# Nanobody variants against beta-phosphoglucomutase

Target, beta-phosphoglucomutase from the Bacteroidota/Chlorobiota group: MNIAILFDMDGVIVDSNPYHKLAFQAFLKQHNITLSDEELKTNVFGRTNKEIMSYIFSDDASPQQTEQWANEKEAIFRDLYKEDIKAVKGLHSFLQEIKERGIATAVGTSAPLANLDFVLDLLNIRQYFDVLVHSKDVTHGKPHPEVYLKAAAQLGVAPGNCIVIEDSLPGVQAGLNAGMKVIGITTTHTPEELQDTDLVIQDFDNLSLEKITGLF

Starting nanobody, numbered sequentially along its chain: QLQLVESGGGLVQPGGSLRLSCEASGFTVSDLVMGWYRQAPGKQRELVAFILTDGNTNFADSVKGRFTISRDNAKNTVYLQMNSLRPEDTAIYYCATFGEGSSGRRYDEIYWGKGTPVTVSS

The two are predicted to dock like this:
């Protein structure tokens, strides 16, 4: 069918948000800063590092300083996660099934290329994705739809035939703003918090081709 | 202040062509994602086409191969060229953008023009 599935990475491909939280806490401790869990959910998850560091340190920081802080935090994350990394339940079987059916696939992530390479290489899943869009490929972060519109354009698939799989509130909104169907996955948020999506799943064992085609 | 003004709509016979224009003021059309949406009577507004800041384009399946989208940066204008028009293309056509980030506004707000009606009928 002429359908595309656009995957977020963190919280969708990998249940990485606990390790991002740990890395960010370590980073904040080094800088003597404390954020609440609500601040993390609202201002950190699903956003670019530029947006996150502007929230934490203020818009007054130079682009160079913001990049240095972001790189520091992401390096802590990769170090903490490398021995525990694994795909969200059912992902490998799902990816295999949709590729066999000729469904177009992309990753649309707020993460930097280094994190994308880290995940795809350690899980050996790079071959399942036709297009990769990461933080340096866009000028606007989620909830702006640019990442998903760019993925759809590169796949040659109309937005109305795209499904975004997301775990974050900004990411869900990015998919909706793109005019796409959105599946919410409950790795980070509750089903109630994801109720504005077209379908809510716990993991990929709960997602079938029938459910995908039924969204249209 | 940001403004989008559509023109070029009208009555056309099946198989005909129209070119819609969207003139922008208050921003540069190449700085934002620009799109065309349409709303037929009794239906929800739907995305027809978009053009990204880097020039990449995409189209709804129902119009792919018949419509094209372009921009003229010198005129600060986005165009929708509609060929081989069908009665089901009858709608009000809206130019849209994800506009300037207003303080306190979310990116889920789409900035709309007033729309230009297109009727495809004999």
């Amino acid at each position: 069918m002429n359908i595309a599935i656009l995957f977020d990475m963190d919280g969708v491909i990998v249940d990485s948000n606990p390790y991002h939280k740990l890395a960010f806490q370590a980073f904040l401790k080094q800088h003597n800063i404390t954020l609440s869990d609500e601040e993390l959910k609202t201002n950190v998850f699903g956003r670019t590092n530029k947006e996150i560091m502007s929230y934490i340190f203020s818009d007054d920081a130079s682009p160079q300083q913001t990049e240095q802080w972001a790189n520091e935090k992401e390096a802590i994350f990769r170090d903490l996660y490398k021995e525990d990394i694994k795909a969200v339940k059912g992902l490998h079987s799902f990816l295999q099934e949709i590729k066999e059916r000729g469904i177009a696939t992309a990753v649309g992530t707020s993460a930097p290329l280094a994190n994308l390479d880290f995940v795809l290489d350690l899980l050996n899943i790079r071959q399942y994705f036709d297009v990769l869009v990461h933080s340096k490929d866009v000028t606007h972060g989620k909830p702006h739809p640019e990442v998903y519109l760019k993925a759809a354009a590169q796949l040659g698939v109309a937005p109305g035939n795209c499904i975004v799989i997301e775990d974050s509130l900004p990411g869900v909104q990015a998919g909706l703003n793109a005019g796409m169907k959105v599946i919410g996955i409950t790795t980070t948020h509750t089903p109630e918090e994801l109720q504005d999506t077209d379908l809510v799943i716990q993991d990929f064992d709960n997602l079938s081709l029938e459910k995908i085609t039924g969204l249209f | 202040q940001l403004q989008l003004v559509e023109s070029g709509g009208g009555l056309v016979q099946p198989g005909g062509s129209l070119r819609l224009s969207c003139e922008a003021s208050g921003f540069t059309v190449s700085d934002l994602v620009m799109g065309w949406y349409r709303q037929a009577p009794g239906k929800q507004r739907e995305l027809v086409a978009f053009i990204l800041t880097d020039g990449n384009t995409n189209f709804a399946d129902s119009v792919k191969g018949r419509f094209t989208i372009s921009r003229d940066n010198a005129k600060n204008t986005v165009y929708l060229q509609m060929n081989s028009l069908r009665p089901e293309d009858t709608a009000i056509y809206y130019c849209a953008t994800f506009g300037e980030g207003s303080s306190g506004r979310r990116y889920d707000e789409i900035y709309w023009g007033k729309g230009t009606p297109v009727t495809v009928s004999s």

Each effect described here rests on a score given to a predicted interface, so structures and outcomes alike were computed rather than measured.

## Design 1: F50A

The CDR2 swap F50A was far superior to the start by the score and became the running best. With F50, the nanobody could not be placed reliably on the target. With A50 it could, although the alanine only grazed target L149. Since the new residue contributed so little contact, the gain probably came from removing a ring that obstructed the approach.

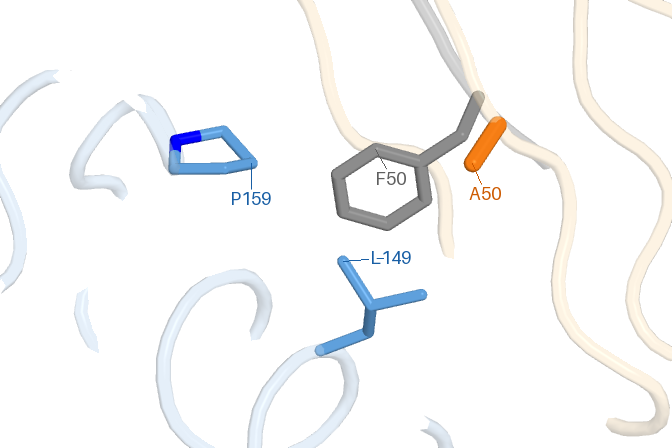
F50A beside target L149 and P159, with the old side chain gray, the new one orange and target residues blue. Each close-up shows one of several predicted models, with close polar atoms joined by dashes; the discussion ignores those that don't recur across predictions.

## Design 2: R106D/Y107E

By the score, R106D/Y107E in CDR3 was far inferior to the running best. Binder R106 had only brushed target R47, and binder Y107 target P143, yet the variant had no dependable placement. Two new acids just before the binder's own D108 and E109 may have unsettled the loop, but the swaps were not tested separately.

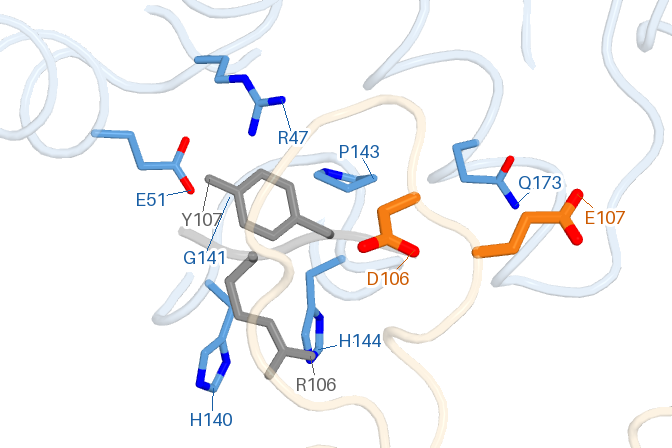
R106D/Y107E laid onto the earlier design's pose, near target residues including R47, E51 and P143.

## Design 3: D108N

D108N, also in CDR3, was inferior by the score. The aspartate had rested against target Q173, whereas the neutral asparagine, of nearly the same size, lay against target P143. This exchange of partners did not explain the loss.

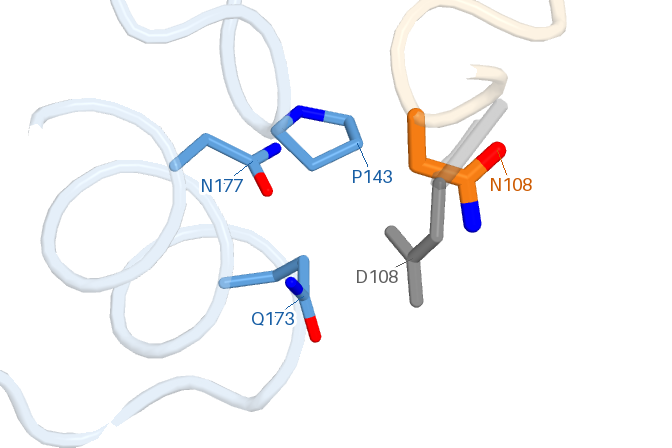
D108N with target P143, Q173 and N177.

## Design 4: N58V

The score rated the CDR2 swap N58V inferior to the running best. Asparagine had hydrogen-bonded to the backbone of target L149, in a helix, while packing against that residue and target P159. Valine touched target A153 and P159, but its side chain had no polar group, so the missing hydrogen bond was a likely cost.

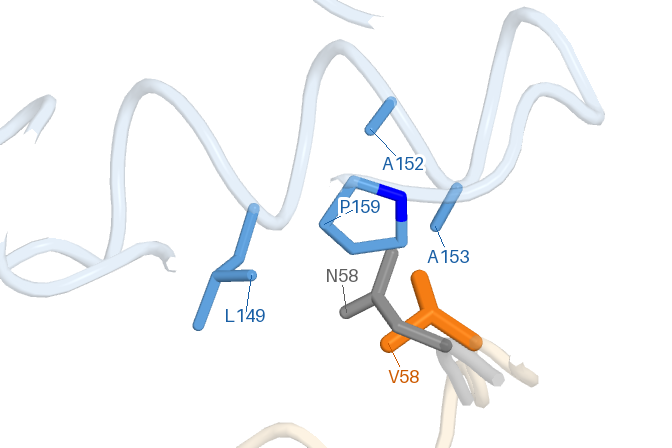
N58V among target L149, A152, A153 and P159.

## Design 5: L52F/F59E

Together, the CDR2 swaps L52F/F59E were far inferior by the score. Binder L52 had sat against target L149 and K150, and binder F59 had skimmed target A158 and P159. Afterwards the binding arrangement was uncertain. A ring may have been too bulky against the helix, or an acid may have suited the nonpolar loop residues poorly.

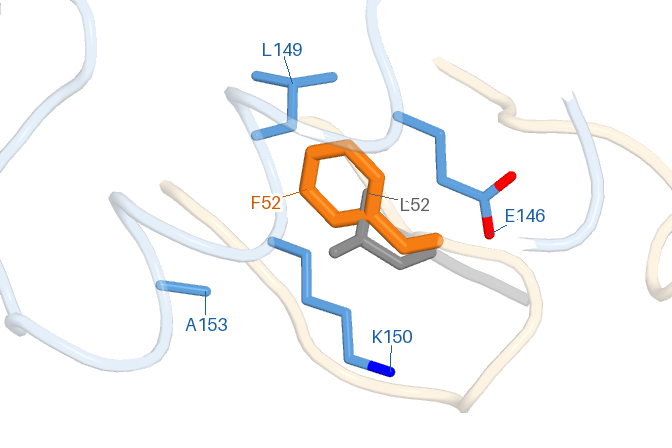
L52F laid onto the earlier design's pose, with target E146, L149, K150 and A153.

## Design 6: D54F/F98W

D54F/F98W, spanning CDR2 and CDR3, scored as far inferior. Binder D54 had formed a salt bridge with target K150, while binder F98 had packed against target H144, P145 and N177. No reliable complex emerged for the variant. Losing the charge pair, enlarging the ring, or both could have been responsible.

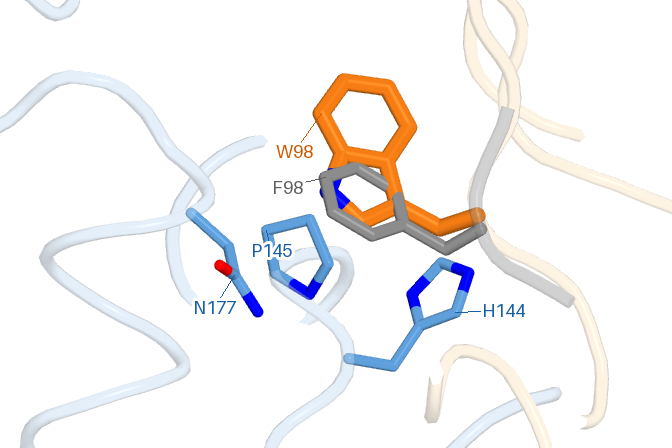
F98W placed on the earlier design's pose, beside target H144, P145 and N177.

## Design 7: T53N/R105N

Combining T53N in CDR2 with R105N in CDR3 gave a far inferior design by the score. Binder T53 had hydrogen-bonded to target E146, whereas binder R105 had no consistent partner on the target. The variant could not be positioned with confidence, leaving it unclear whether asparagine fitted badly at 53 or the arginine mattered indirectly.

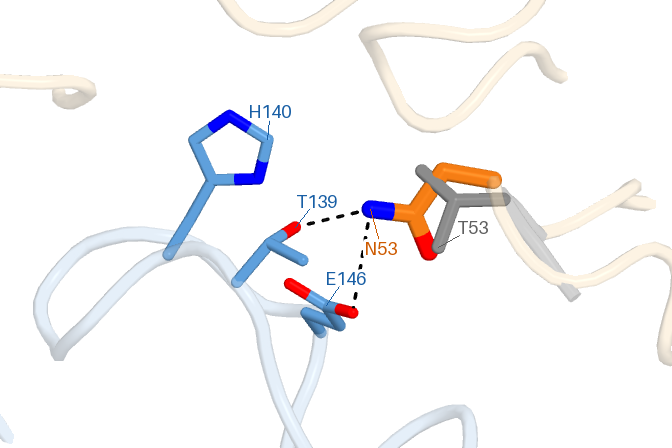
T53N near target T139, H140 and E146.

## Design 8: D31V

In CDR1, D31V was far inferior by the score. Aspartate had made only slight contact with target H140, yet with valine the pose became uncertain. So small a contact did not account for the result, though a branched, nonpolar side chain might have changed the loop's preferred shape.

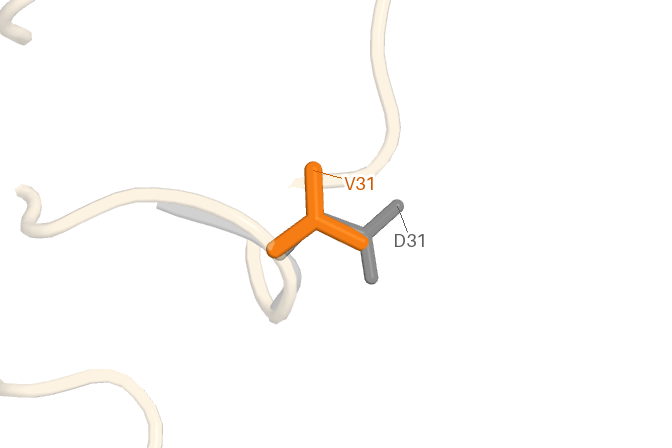
D31V laid onto the earlier design's pose, with no target residue close enough to draw.

## Design 9: D54E

Lengthening a CDR2 acid through D54E left the design inferior by the score. The salt bridge to target K150 survived, but the glutamate also came close to target E146. Repulsion between the two acids plausibly made the shorter aspartate the better fit.

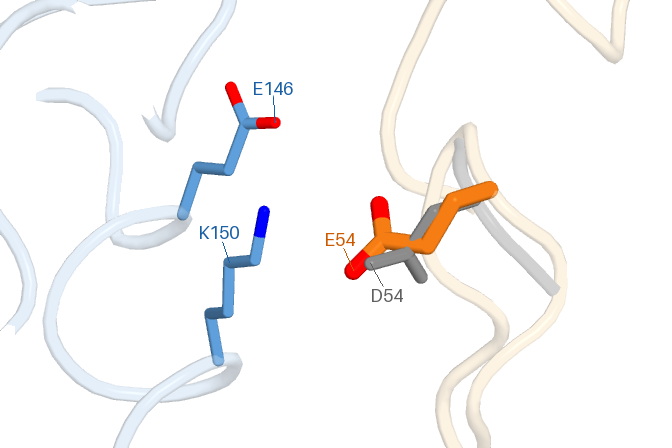
D54E with target E146 and K150.

## Design 10: L32E/D108V

L32E/D108V was far superior by the score, and both swaps joined F50A in the running best. In CDR1, leucine's packing against target H140 gave way to a hydrogen bond from glutamate to the same residue. In CDR3, aspartate had touched target Q173, whereas valine settled against target P143 and H144. Binder T53 also gained a hydrogen bond to target T139.

A polar partner for histidine and a nonpolar side chain against two rings both made chemical sense, but neither swap could be credited alone. Merely reaching target P143 seemed insufficient, since D108N had done that too.

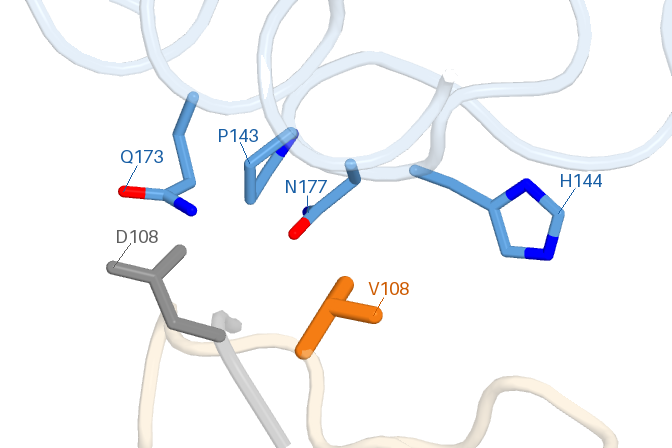
D108V with target P143, H144, Q173 and N177.

## Design 11: V33L/F98K

Against the new running best, V33L/F98K was far inferior by the score. V33 in CDR1 had packed against target H144 and E146, and F98 in CDR3 against target H144, P145 and N177. The variant lacked a trustworthy pose. Leucine may have crowded this shared patch, or a flexible, charged lysine may have been a poor substitute for the aromatic ring.

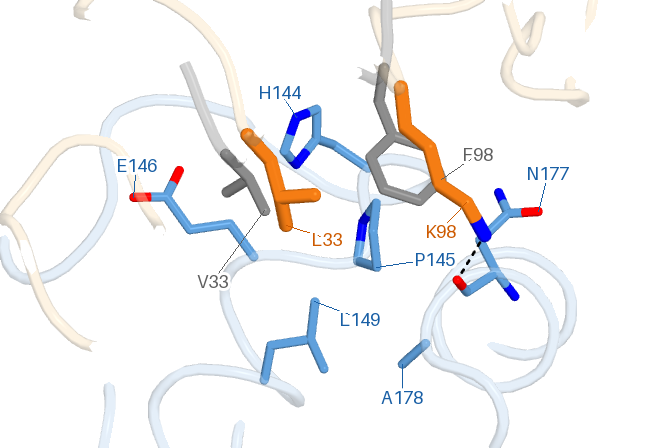
V33L/F98K near target residues including H144, P145, E146 and N177.

## Design 12: N58M

The score placed N58M, in CDR2, as far inferior. Methionine packed against target L149, A152 and P159 but gave up the hydrogen bond to the L149 backbone. Binder T53 also lost its bond to target T139, suggesting that the longer side chain disturbed the fit beyond its own site.

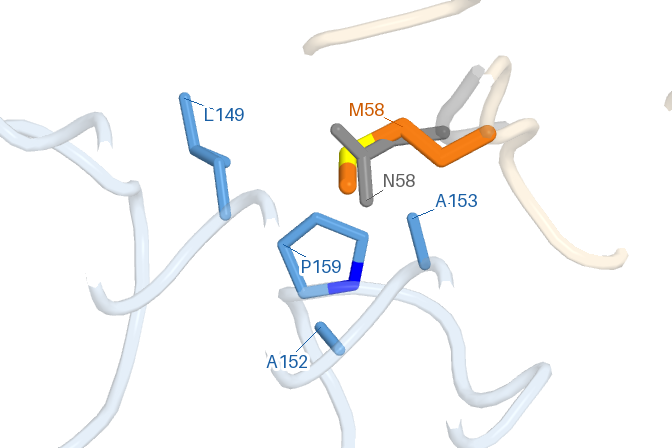
N58M among target L149, A152, A153 and P159.

## Design 13: F59I

F59I in CDR2 came out inferior by the score. Both side chains only grazed target A158 and P159, but two hydrogen bonds disappeared elsewhere: binder T53 to target T139, and binder K64 to the backbone of target G156. The phenylalanine may therefore have helped to position other binder residues.

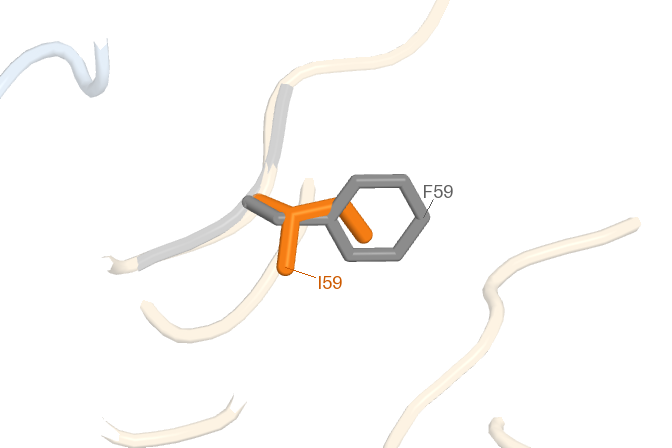
F59I, with no target residue near enough to be shown.

## Design 14: N58D

With N58D in CDR2, the design was far inferior by the score. Aspartate packed against target L149, A153 and P159, and its hydrogen bond went to the backbone of target A153 instead of L149. Although shaped like asparagine, it added a charge and lacked the amide donor, which probably suited this largely nonpolar site poorly.

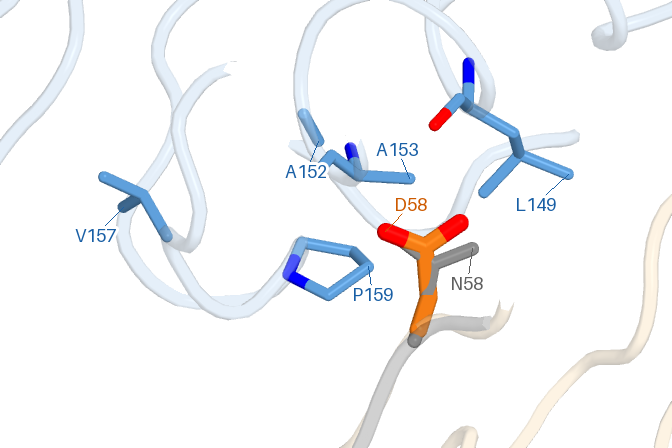
N58D with target L149, A152, A153, V157 and P159.

## Design 15: T53P

The CDR2 swap T53P was superior by the score and was carried into the running best. Threonine's hydrogen bonds to target T139 and E146 were replaced by proline packing against E146. The contacts alone did not explain the gain. Proline may have held the loop in a favorable shape that outweighed the lost bonds.

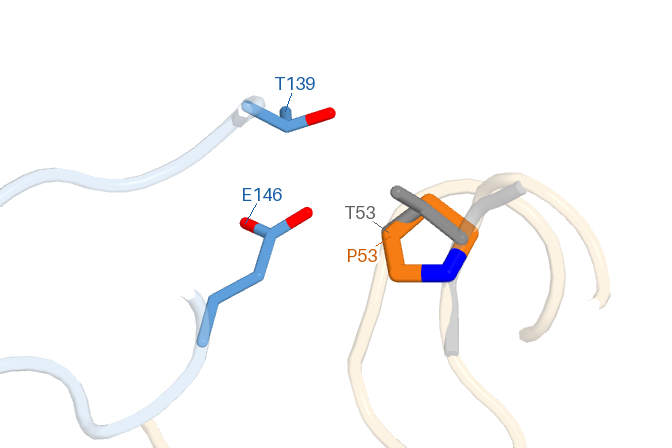
T53P beside target T139 and E146.

## Design 16: N58M

N58M, this time alongside binder P53, was again far inferior by the score. Methionine kept the packing against target L149 and P159 but not the backbone hydrogen bond. With no T53 bond left to lose, the repeat pointed to a problem at position 58 itself.

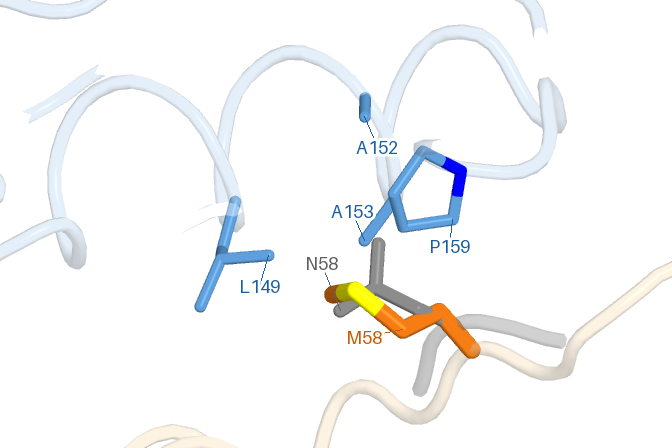
N58M next to target L149, A152, A153 and P159.

## Design 17: N56K/V108D

By the score, N56K/V108D was inferior to the running best. In CDR2, lysine kept asparagine's contact with target A153 and also reached target Q154. In CDR3, returning to aspartate traded packing on target P143 and H144 for glancing contact with target Q173 and N177. That lost packing was a plausible cause, although the lysine could also have contributed.

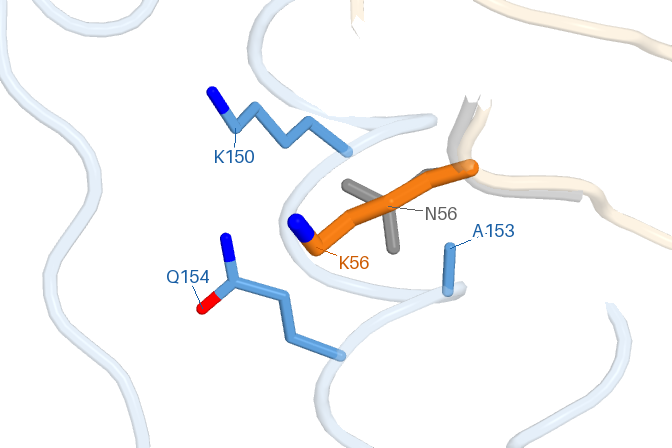
N56K near target K150, A153 and Q154.

## Design 18: N58D/F98L

The pair N58D/F98L proved far inferior by the score. In CDR2, D58 again bonded to the backbone of target A153 in place of L149. In CDR3, leucine retained phenylalanine's contacts with target H144 and P145 but no longer reached N177. Because N58D had already been very costly alone, the effect of F98L remained unresolved.

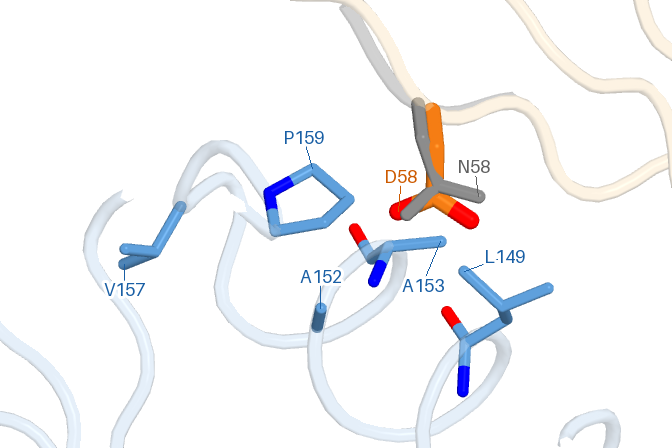
N58D among target L149, A152, A153, V157 and P159.

## The overall best

Design 15, carrying L32E/F50A/T53P/D108V, was the overall best. It was far superior to the start by the score and had a confidently predicted interface.

Its sequence: QLQLVESGGGLVQPGGSLRLSCEASGFTVSDEVMGWYRQAPGKQRELVAAILPDGNTNFADSVKGRFTISRDNAKNTVYLQMNSLRPEDTAIYYCATFGEGSSGRRYVEIYWGKGTPVTVSS

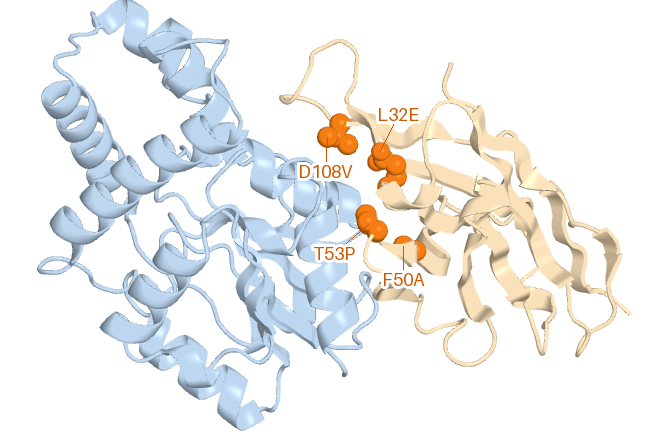
The whole final complex, with the target pale blue, the binder pale orange and the side chains that differ from the start as orange spheres.

## What this target wants from a binder

Along the target helix bearing E146, L149, K150 and A153, the predictions favored a closely fitted CDR2. Single swaps gave the clearest evidence: a small residue at binder position 50, proline at 53, a short acid at 54 to pair with target K150, and asparagine at 58 to bond to the backbone of target L149. Binder L52 and N56 added packing. In the framework, L47, D61 and K64 contacted target P159, N161 and G156 respectively, though none was varied.

Around target residues 140 to 146, the favored design used the backbone of binder D31 and a glutamate at 32 to hydrogen-bond to target H140. Nonpolar binder residues V33, F98 and V108 gathered around target H144. Support for the choices at 32, 33, 98 and 108 was less direct, since E32, V33, F98 and V108 were compared with alternatives only through paired swaps.

The predictions argued against a bulky ring at binder position 50, a longer acid at 54, valine at 31, isoleucine at 59 and every replacement tried at 58, as well as paired acids at 106 and 107. They also favored caution with residues that made little contact, because D31 and F59 were both costly to replace.